# Mutating a nanobody against a RelE/StbE family toxin

The target is an addiction module toxin of the RelE/StbE family. Its binding site combines helical surface with a neighbouring strand, and mixes hydrophobic side chains with polar and charged ones.

Target sequence: MKTSGNKTYTIKFLKNVIEKEIPALPAKIKLMVQEAIKKRLTVDPFNLGKPLCHSFRGQYRIRVSNYRIIYIINHSERKVLITAVGYRKNIYKHRRLHN

Starting nanobody (VHH): QVQLQESGGGLVQAGGSLRLSCAASGRTFIIKVMGWYRQAPGKEREFVATITRGGSTNYADSVKGRFTISRDNAKNTVYLQMNSLKPEDTAVYYCAATRNRYSPWFLASEDAMNYWGQGTQVTVSS

Backbone model:
């Protein structure tokens, strides 16, 4: 990396995500999600994610197969809060405010 | 539904040793991983070591080679043998457990843990 001043982001999880949503994933997807969070969201959550709009404004997502990881970035504290993990068709229904 | 109780903390001179114990009670059959975390004054709680039910271990770089985590499944008890203690090891040590299997990197986050003990103080004098 050319910019030596950049630091990695600390990952935090909403309780429901770490206790329910990630454990409920199929085994292969659970591994891929863990690796995606570790390798992508710790390094460049802003550029690697797609910003969401409407009621999800201020949040981002990345894709892992047909699953999505939704998160918020706190740039000043260098923290990423994982707010949801789930299948693409279902994850936005829980929010009811997207689309 | 799972309770964790630490013991074995205390005051020790630099270079000395302590052995921490953590006894689990309640619905212990759901526990997949147990471990130790520590919090020094004014700092965030940090990962120390984990051990799976099958015996696989993982350690923070700062303690590797000096600390050993072990488990007695029959007693639902986990131990942390701490050797060559340094003043920077001074902290409250917390036992923790989770019912979920995660990669070692994920387990380094305290968010991965479902159950926590009350903590035991370890003080290492110079």
């Amino acid at each position: 990396m050319k910019t030596s001043g950049n630091k990695t982001y600390t990952i935090k999880f909403l309780k429901n995500v770490i206790e329910k949503e990630i454990p409920a994933l199929p085994a292969k997807i659970k591994l891929m999600v863990q690796e995606a969070i570790k390798k992508r969201l710790t390094v460049d959550p802003f550029n690697l994610g797609k910003p969401l709009c409407h009621s999800f404004r201020g949040q981002y997502r990345i894709r892992v197969s047909n699953y999505r990881i939704i998160y918020i970035i706190n740039h000043s504290e260098r923290k990423v809060l994982i707010t949801a993990v789930g299948y693409r068709k279902n994850i936005y229904k829980h929010r009811r405010l997207h689309n | 539904q799972v309770q964790l109780q630490e013991s074995g903390g205390g005051l020790v001179q630099a270079g000395g040793s302590l052995r921490l114990s953590c006894a689990a009670s309640g619905r212990t059959f759901i526990i997949k991983v147990m471990g130790w975390y520590r919090q020094a004054p004014g700092k965030e709680r940090e990962f120390v070591a984990t051990i799976t039910r099958g015996g696989s271990t993982n350690y923070a770089d700062s303690v590797k080679g000096r600390f050993t985590i072990s488990r007695d499944n029959a007693k639902n008890t986990v131990y942390l043998q701490m050797n060559s203690l340094k003043p920077e090891d001074t902290a409250v040590y917390y036992c923790a457990a989770t019912r979920n299997r995660y990669s070692p990197w994920f387990l380094a986050s305290e968010d991965a843990m479902n159950y926590w003990g009350q903590g035991t103080q370890v003080t290492v004098s110079s």

Residues are numbered sequentially along each chain. The binder meets the target through its CDR3 loop, where all the mutations below lie. Nothing here is tested at the bench: structures and binding effects alike are computed. Each step mutates the parent sequence, meaning the best design so far, and is judged against it.

## W105Q

Compare the W105Q variant with the parent sequence: which is predicted to bind more tightly? The parent, by a wide margin, so it stays.

The binder's W105 rests against target I11, I37, K38 and T42. Glutamine is smaller and more polar, and with it the binder has no reliable placement. The broad indole ring probably supplies hydrophobic burial that an amide cannot replace.

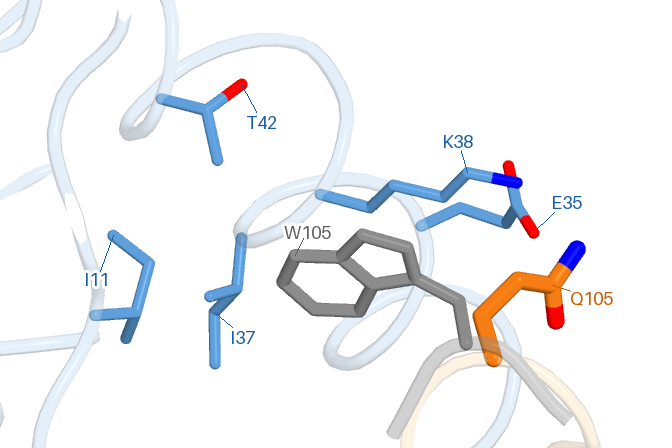
W105Q in overlaid designs near target I11, I37, K38 and T42, with the old side chain gray, the new one orange and target residues blue. Throughout, dashed lines are the polar contacts of just the one model drawn; some don't hold up in repeat predictions, and the text doesn't count them.

## R99K/F106H

Would you keep the R99K/F106H variant or drop it? Drop it; predicted binding suffers badly.

In the parent, R99 only grazes target E19, while F106 sits among target F13, I18, I22, Q34 and I37. The variant cannot be placed with confidence. Lysine preserves the charge at 99, so the polar histidine in a mostly hydrophobic patch is the likelier cause, though this step does not separate the two.

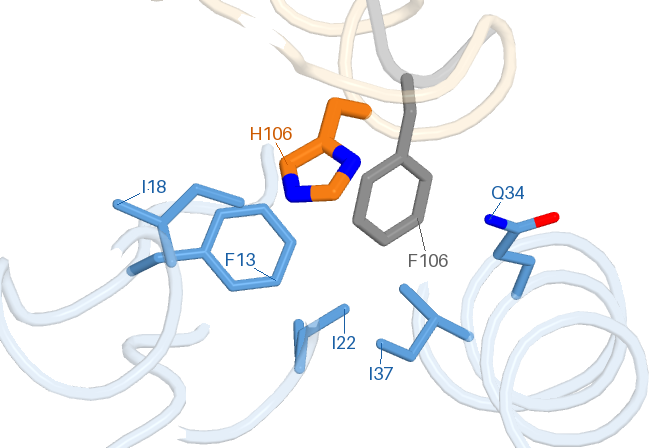
F106H with target F13, I18, I22, Q34 and I37.

## N100Q

In what direction, if any, would N100Q move binding? In neither; modelled binding stays about level, and the parent is retained.

Both amides lean on target P23, suggesting there is room for the extra methylene but little use for it. The binder's F106 also loses contact with target I22, at no evident cost.

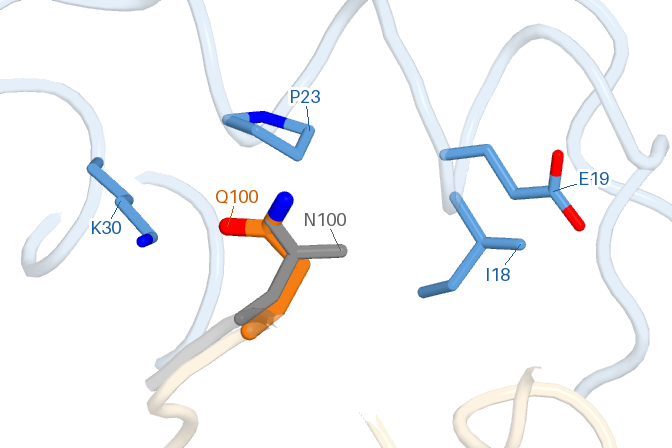
N100Q with target I18, E19, P23 and K30.

## R101S/A108Q

Is R101S/A108Q deleterious to binding? No; it is predicted to be advantageous, and both mutations join the parent sequence.

Binder residue 101 hydrogen-bonds to target K30 through its backbone, a bond that survives the change to serine. Residue 108 has no lasting target contact before or after, and the binder's W105 loses touch with target I11. These contacts do not explain the gain. Removing an arginine near a lysine might ease repulsion, but neither mutation can be credited alone.

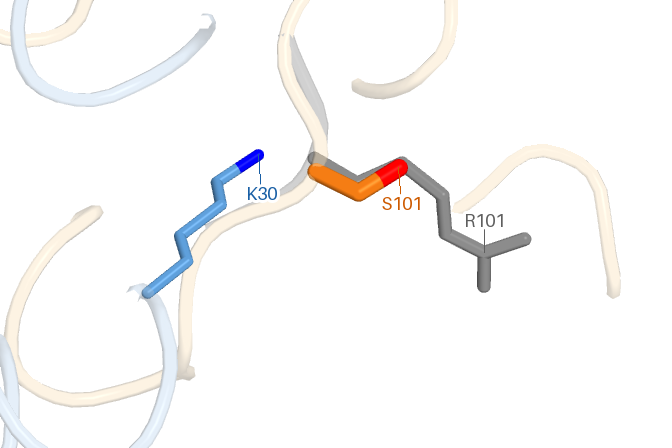
R101S beside target K30.

## Y102R

Does Y102R impair binding? No; predicted binding is left roughly intact, and the parent keeps its tyrosine.

Arginine preserves Y102's packing against target I18 and its hydrogen bond to that residue's backbone, but gives up target I22 and K30. Nearby, binder S101 and S103 lose their backbone bonds to target K30 and Q34. Binder W105 trades target T42 for F13 and Q34, and binder S109 also settles against F13. The gains plausibly offset the losses.

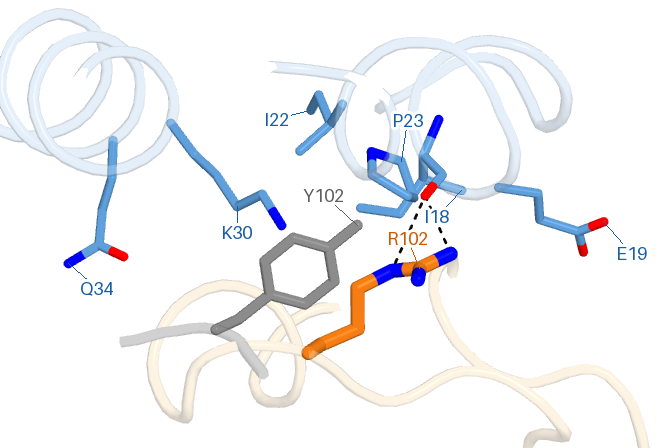
Y102R with target I18, I22, P23, K30 and Q34.

## R99E

Which is expected to hold the target more tightly, the R99E variant or the parent sequence? Neither; they look equivalent, so R99 remains.

The binder's arginine merely brushes target E19, and glutamate makes no persistent contact. Reversing the charge should be costly if an important salt bridge were involved, so this position seems peripheral.

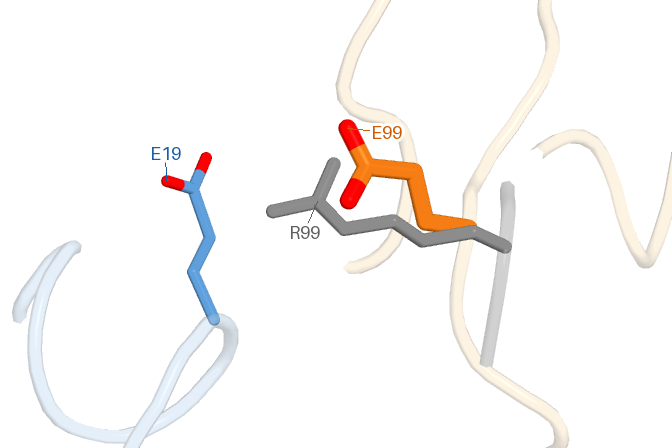
R99E beside target E19.

## N100L/F106S

Should N100L/F106S be kept or dropped? Dropped; computed binding falls sharply.

The parent's N100 lies against target P23, and its F106 covers the patch around target F13, I18 and I37. The variant finds no convincing binding position. Leucine could reasonably pack against proline, whereas a small, polar serine would leave the phenyl ring's space unfilled. That points to F106S, although N100L may contribute.

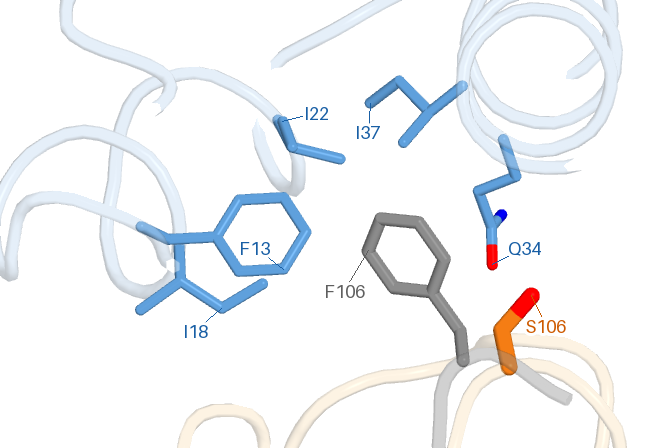
F106S in overlaid designs, with target F13, I18, I22, Q34 and I37.

## S101N

Which way, if any, would S101N move binding? It stays about where it was in the prediction, and serine is carried forward.

With asparagine, binder residue 101 loses its backbone hydrogen bond to target K30 and has no stable contact left. The bond therefore appears dispensable, perhaps because water can satisfy both partners instead.

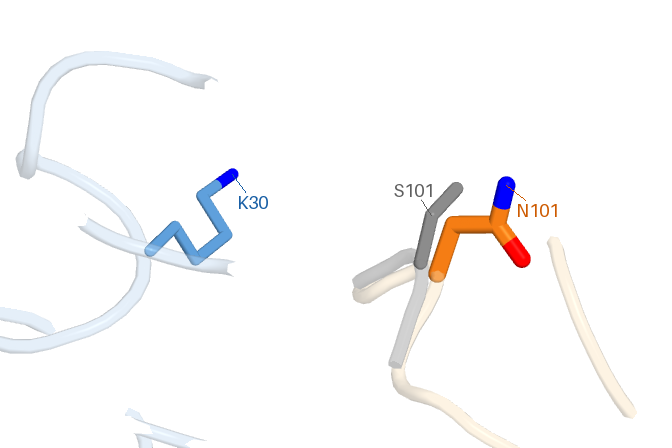
S101N beside target K30.

## F106H/D111S

Is F106H/D111S deleterious to binding? Yes, severely so in the prediction, and the parent stands.

The binder's D111 forms a salt bridge with target K12, hydrogen-bonds to the backbone of target F13 and packs against that residue. Serine lacks its charge and reach, while histidine again makes position 106 more polar. No dependable pose results. Both variants containing F106H fare poorly, but neither isolates it, and the cost of D111S alone is unknown.

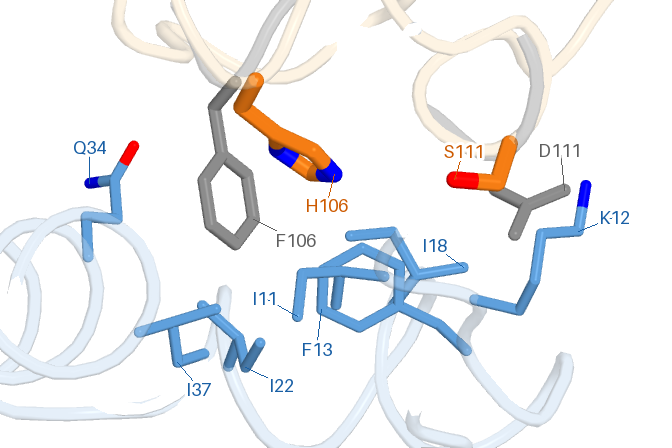
F106H/D111S in overlaid designs, with target K12, F13, I18, I22, Q34 and I37.

## N114S

Does N114S impair binding to the target? No, it improves predicted binding and enters the parent sequence.

The binder's N114 makes only glancing contact with target E19, whereas S114 hydrogen-bonds to it. A hydroxyl is a good donor for a carboxylate, and the shorter side chain probably presents its donor in a better position.

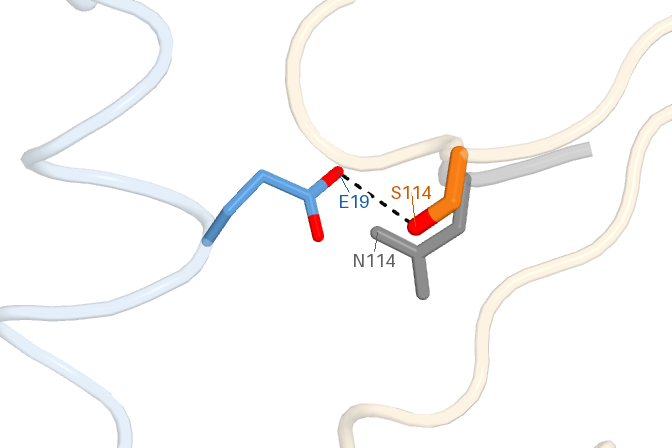
N114S beside target E19.

## S109N

Set the S109N variant beside the parent sequence: which is modelled to bind more tightly? The variant, which becomes the new parent.

The binder's S109 scarcely reaches target I11 and F13. Asparagine extends farther and forms a hydrogen bond to the backbone of I11, on the target's strand. Turning a marginal contact into a defined polar one likely accounts for the gain.

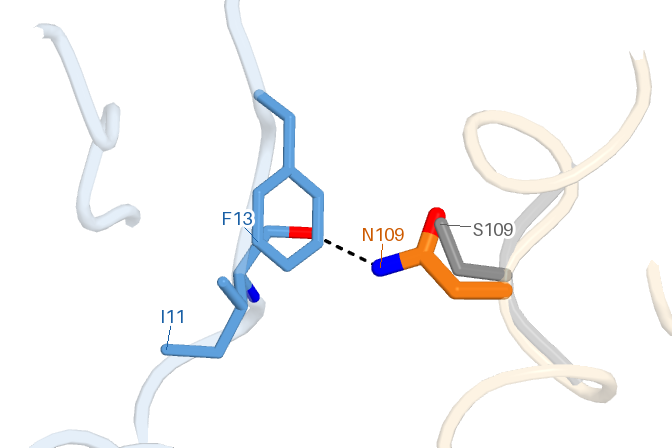
S109N with target I11 and F13.

## S101N with N109 and S114 in place

Would you keep or drop S101N in this updated parent? Either would do; predicted binding hardly shifts, and S101 stays.

The binder's backbone bond to target K30 again disappears, this time leaving a faint contact. Seeing the same outcome in two backgrounds strengthens the inference that this bond adds little.

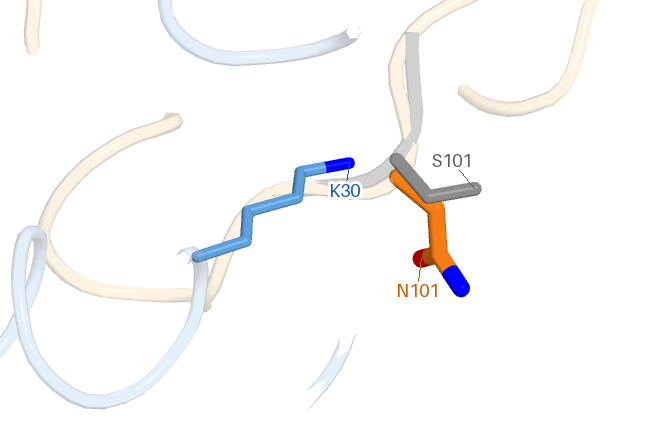
S101N with target K30.

## F106T

In what direction, if any, would F106T move binding? Steeply downward, according to the prediction, so the mutation is discarded.

The parent's F106 nestles against target F13, I18, Q34 and I37. With threonine the binder shifts to another pose, where residue 106 only skims target L14, I72 and T83. This single mutation isolates the position, and suggests that a short, partly polar side chain cannot anchor the loop in the original patch.

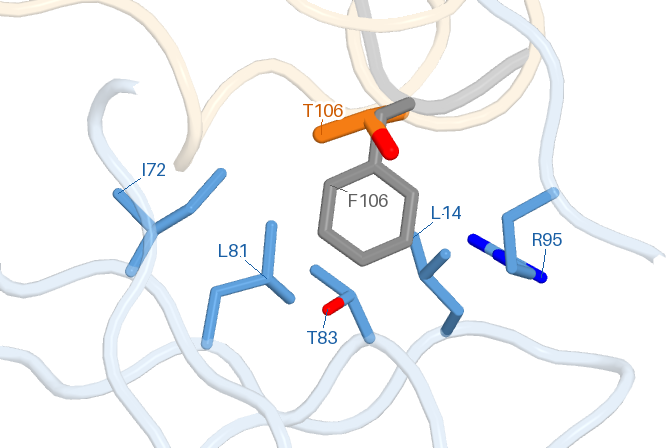
F106T in overlaid designs, with target L14, I72, L81, T83 and R95.

## F106W

Is F106W deleterious to binding? No, it is computed to be about neutral, and the parent keeps phenylalanine.

Tryptophan maintains the packing against target F13, I18, Q34 and I37, reaches I22 and hydrogen-bonds to Q34. Binder W105 also gains contact with Q34. However, binder S101 loses its bond to target K30, and binder Y102 loses contact with K30 and Q34. The patch seems to accept a larger hydrophobic ring, with the neighbours' losses cancelling any benefit.

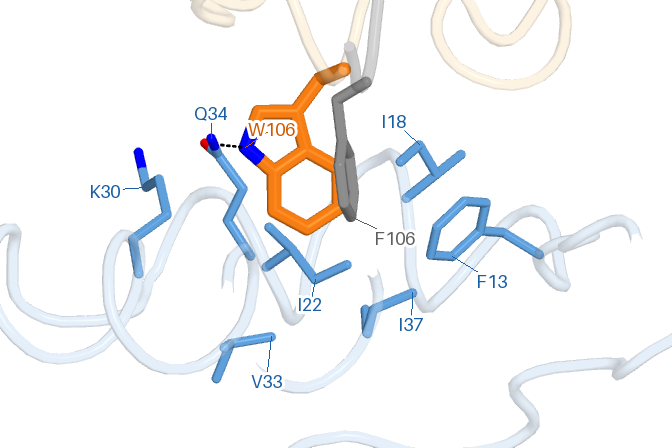
F106W with target F13, I18, I22, K30, Q34 and I37.

## W105D

Does W105D impair binding? Yes, predicted binding is greatly impaired, and W105 is retained.

Aspartate still touches target K38 and even forms a salt bridge with it, but the tryptophan's packing against target I37 and T42 is gone. A charge pair at the surface is apparently poor compensation for a buried ring. Together with W105Q, this argues that the position needs hydrophobic bulk.

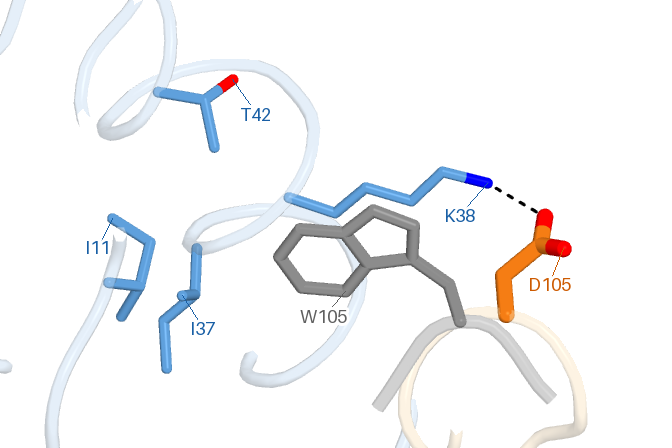
W105D with target I11, I37, K38 and T42.

## Y102I/N109R

Between Y102I/N109R and the parent sequence, which is expected to bind more tightly? The parent, by far, so neither mutation is adopted.

In the parent, Y102 lies across target I18, I22, P23, K30 and Q34 and bonds to the backbone of I18, while N109 bonds to the backbone of target I11. The variant has no trustworthy pose. Unlike tyrosine or the tolerated arginine, isoleucine offers no side-chain hydrogen bond at 102, and arginine may be too long at 109. Either or both could be responsible.

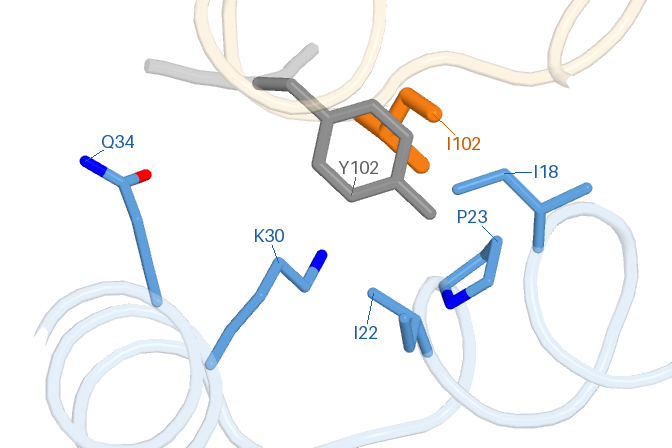
Y102I with target I18, I22, P23, K30 and Q34.

## R101S/A108Q/S109N/N114S

The best design overall carries these four mutations and is predicted to bind far better than the starting nanobody.

Final sequence: QVQLQESGGGLVQAGGSLRLSCAASGRTFIIKVMGWYRQAPGKEREFVATITRGGSTNYADSVKGRFTISRDNAKNTVYLQMNSLKPEDTAVYYCAATRNSYSPWFLQNEDAMSYWGQGTQVTVSS

Its interface is modelled with confidence. Around the aromatic contacts, binder N100 and S114 hydrogen-bond to target E19, and binder S103 to target Q34. Binder E110 and D111 form salt bridges with target K12, and the nanobody's framework residue E44 forms one with target K79.

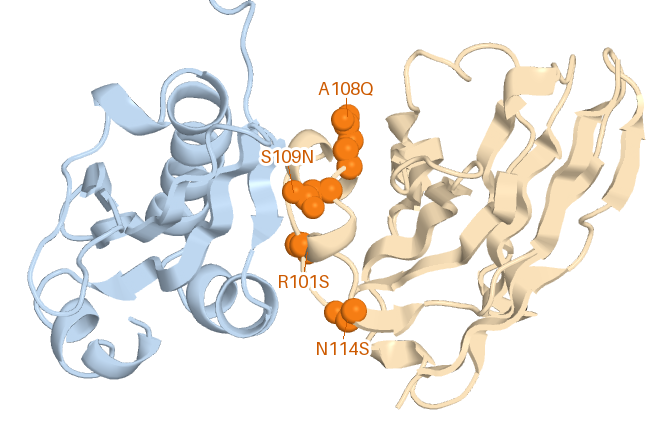
The whole final complex, with the target pale blue, the binder pale orange and side chains that differ from the start as orange spheres.

## What this target wants from a binder

The predictions favor large, hydrophobic aromatics at binder positions 105 and 106. Tryptophan at 105 covers target I37, K38 and T42, while phenylalanine or tryptophan at 106 fills the patch around target F13, I18 and I37. At 102 they accept tyrosine or arginine, both long enough to pack against target I18 and bond to its backbone.

Around this core they favor short hydrogen-bonding side chains: asparagine at 109 for the backbone of target I11, and serine at 114 for target E19. Binder S101 and Q108 are favored as a pair. D111 looks worth preserving for its contacts, though it is never mutated alone. Positions 99, 100 and 101 tolerate the single substitutions tried.

The predictions weigh most clearly against smaller, polar residues at 105 or 106, even when a salt bridge comes in exchange, and they also disfavor the Y102I/N109R combination.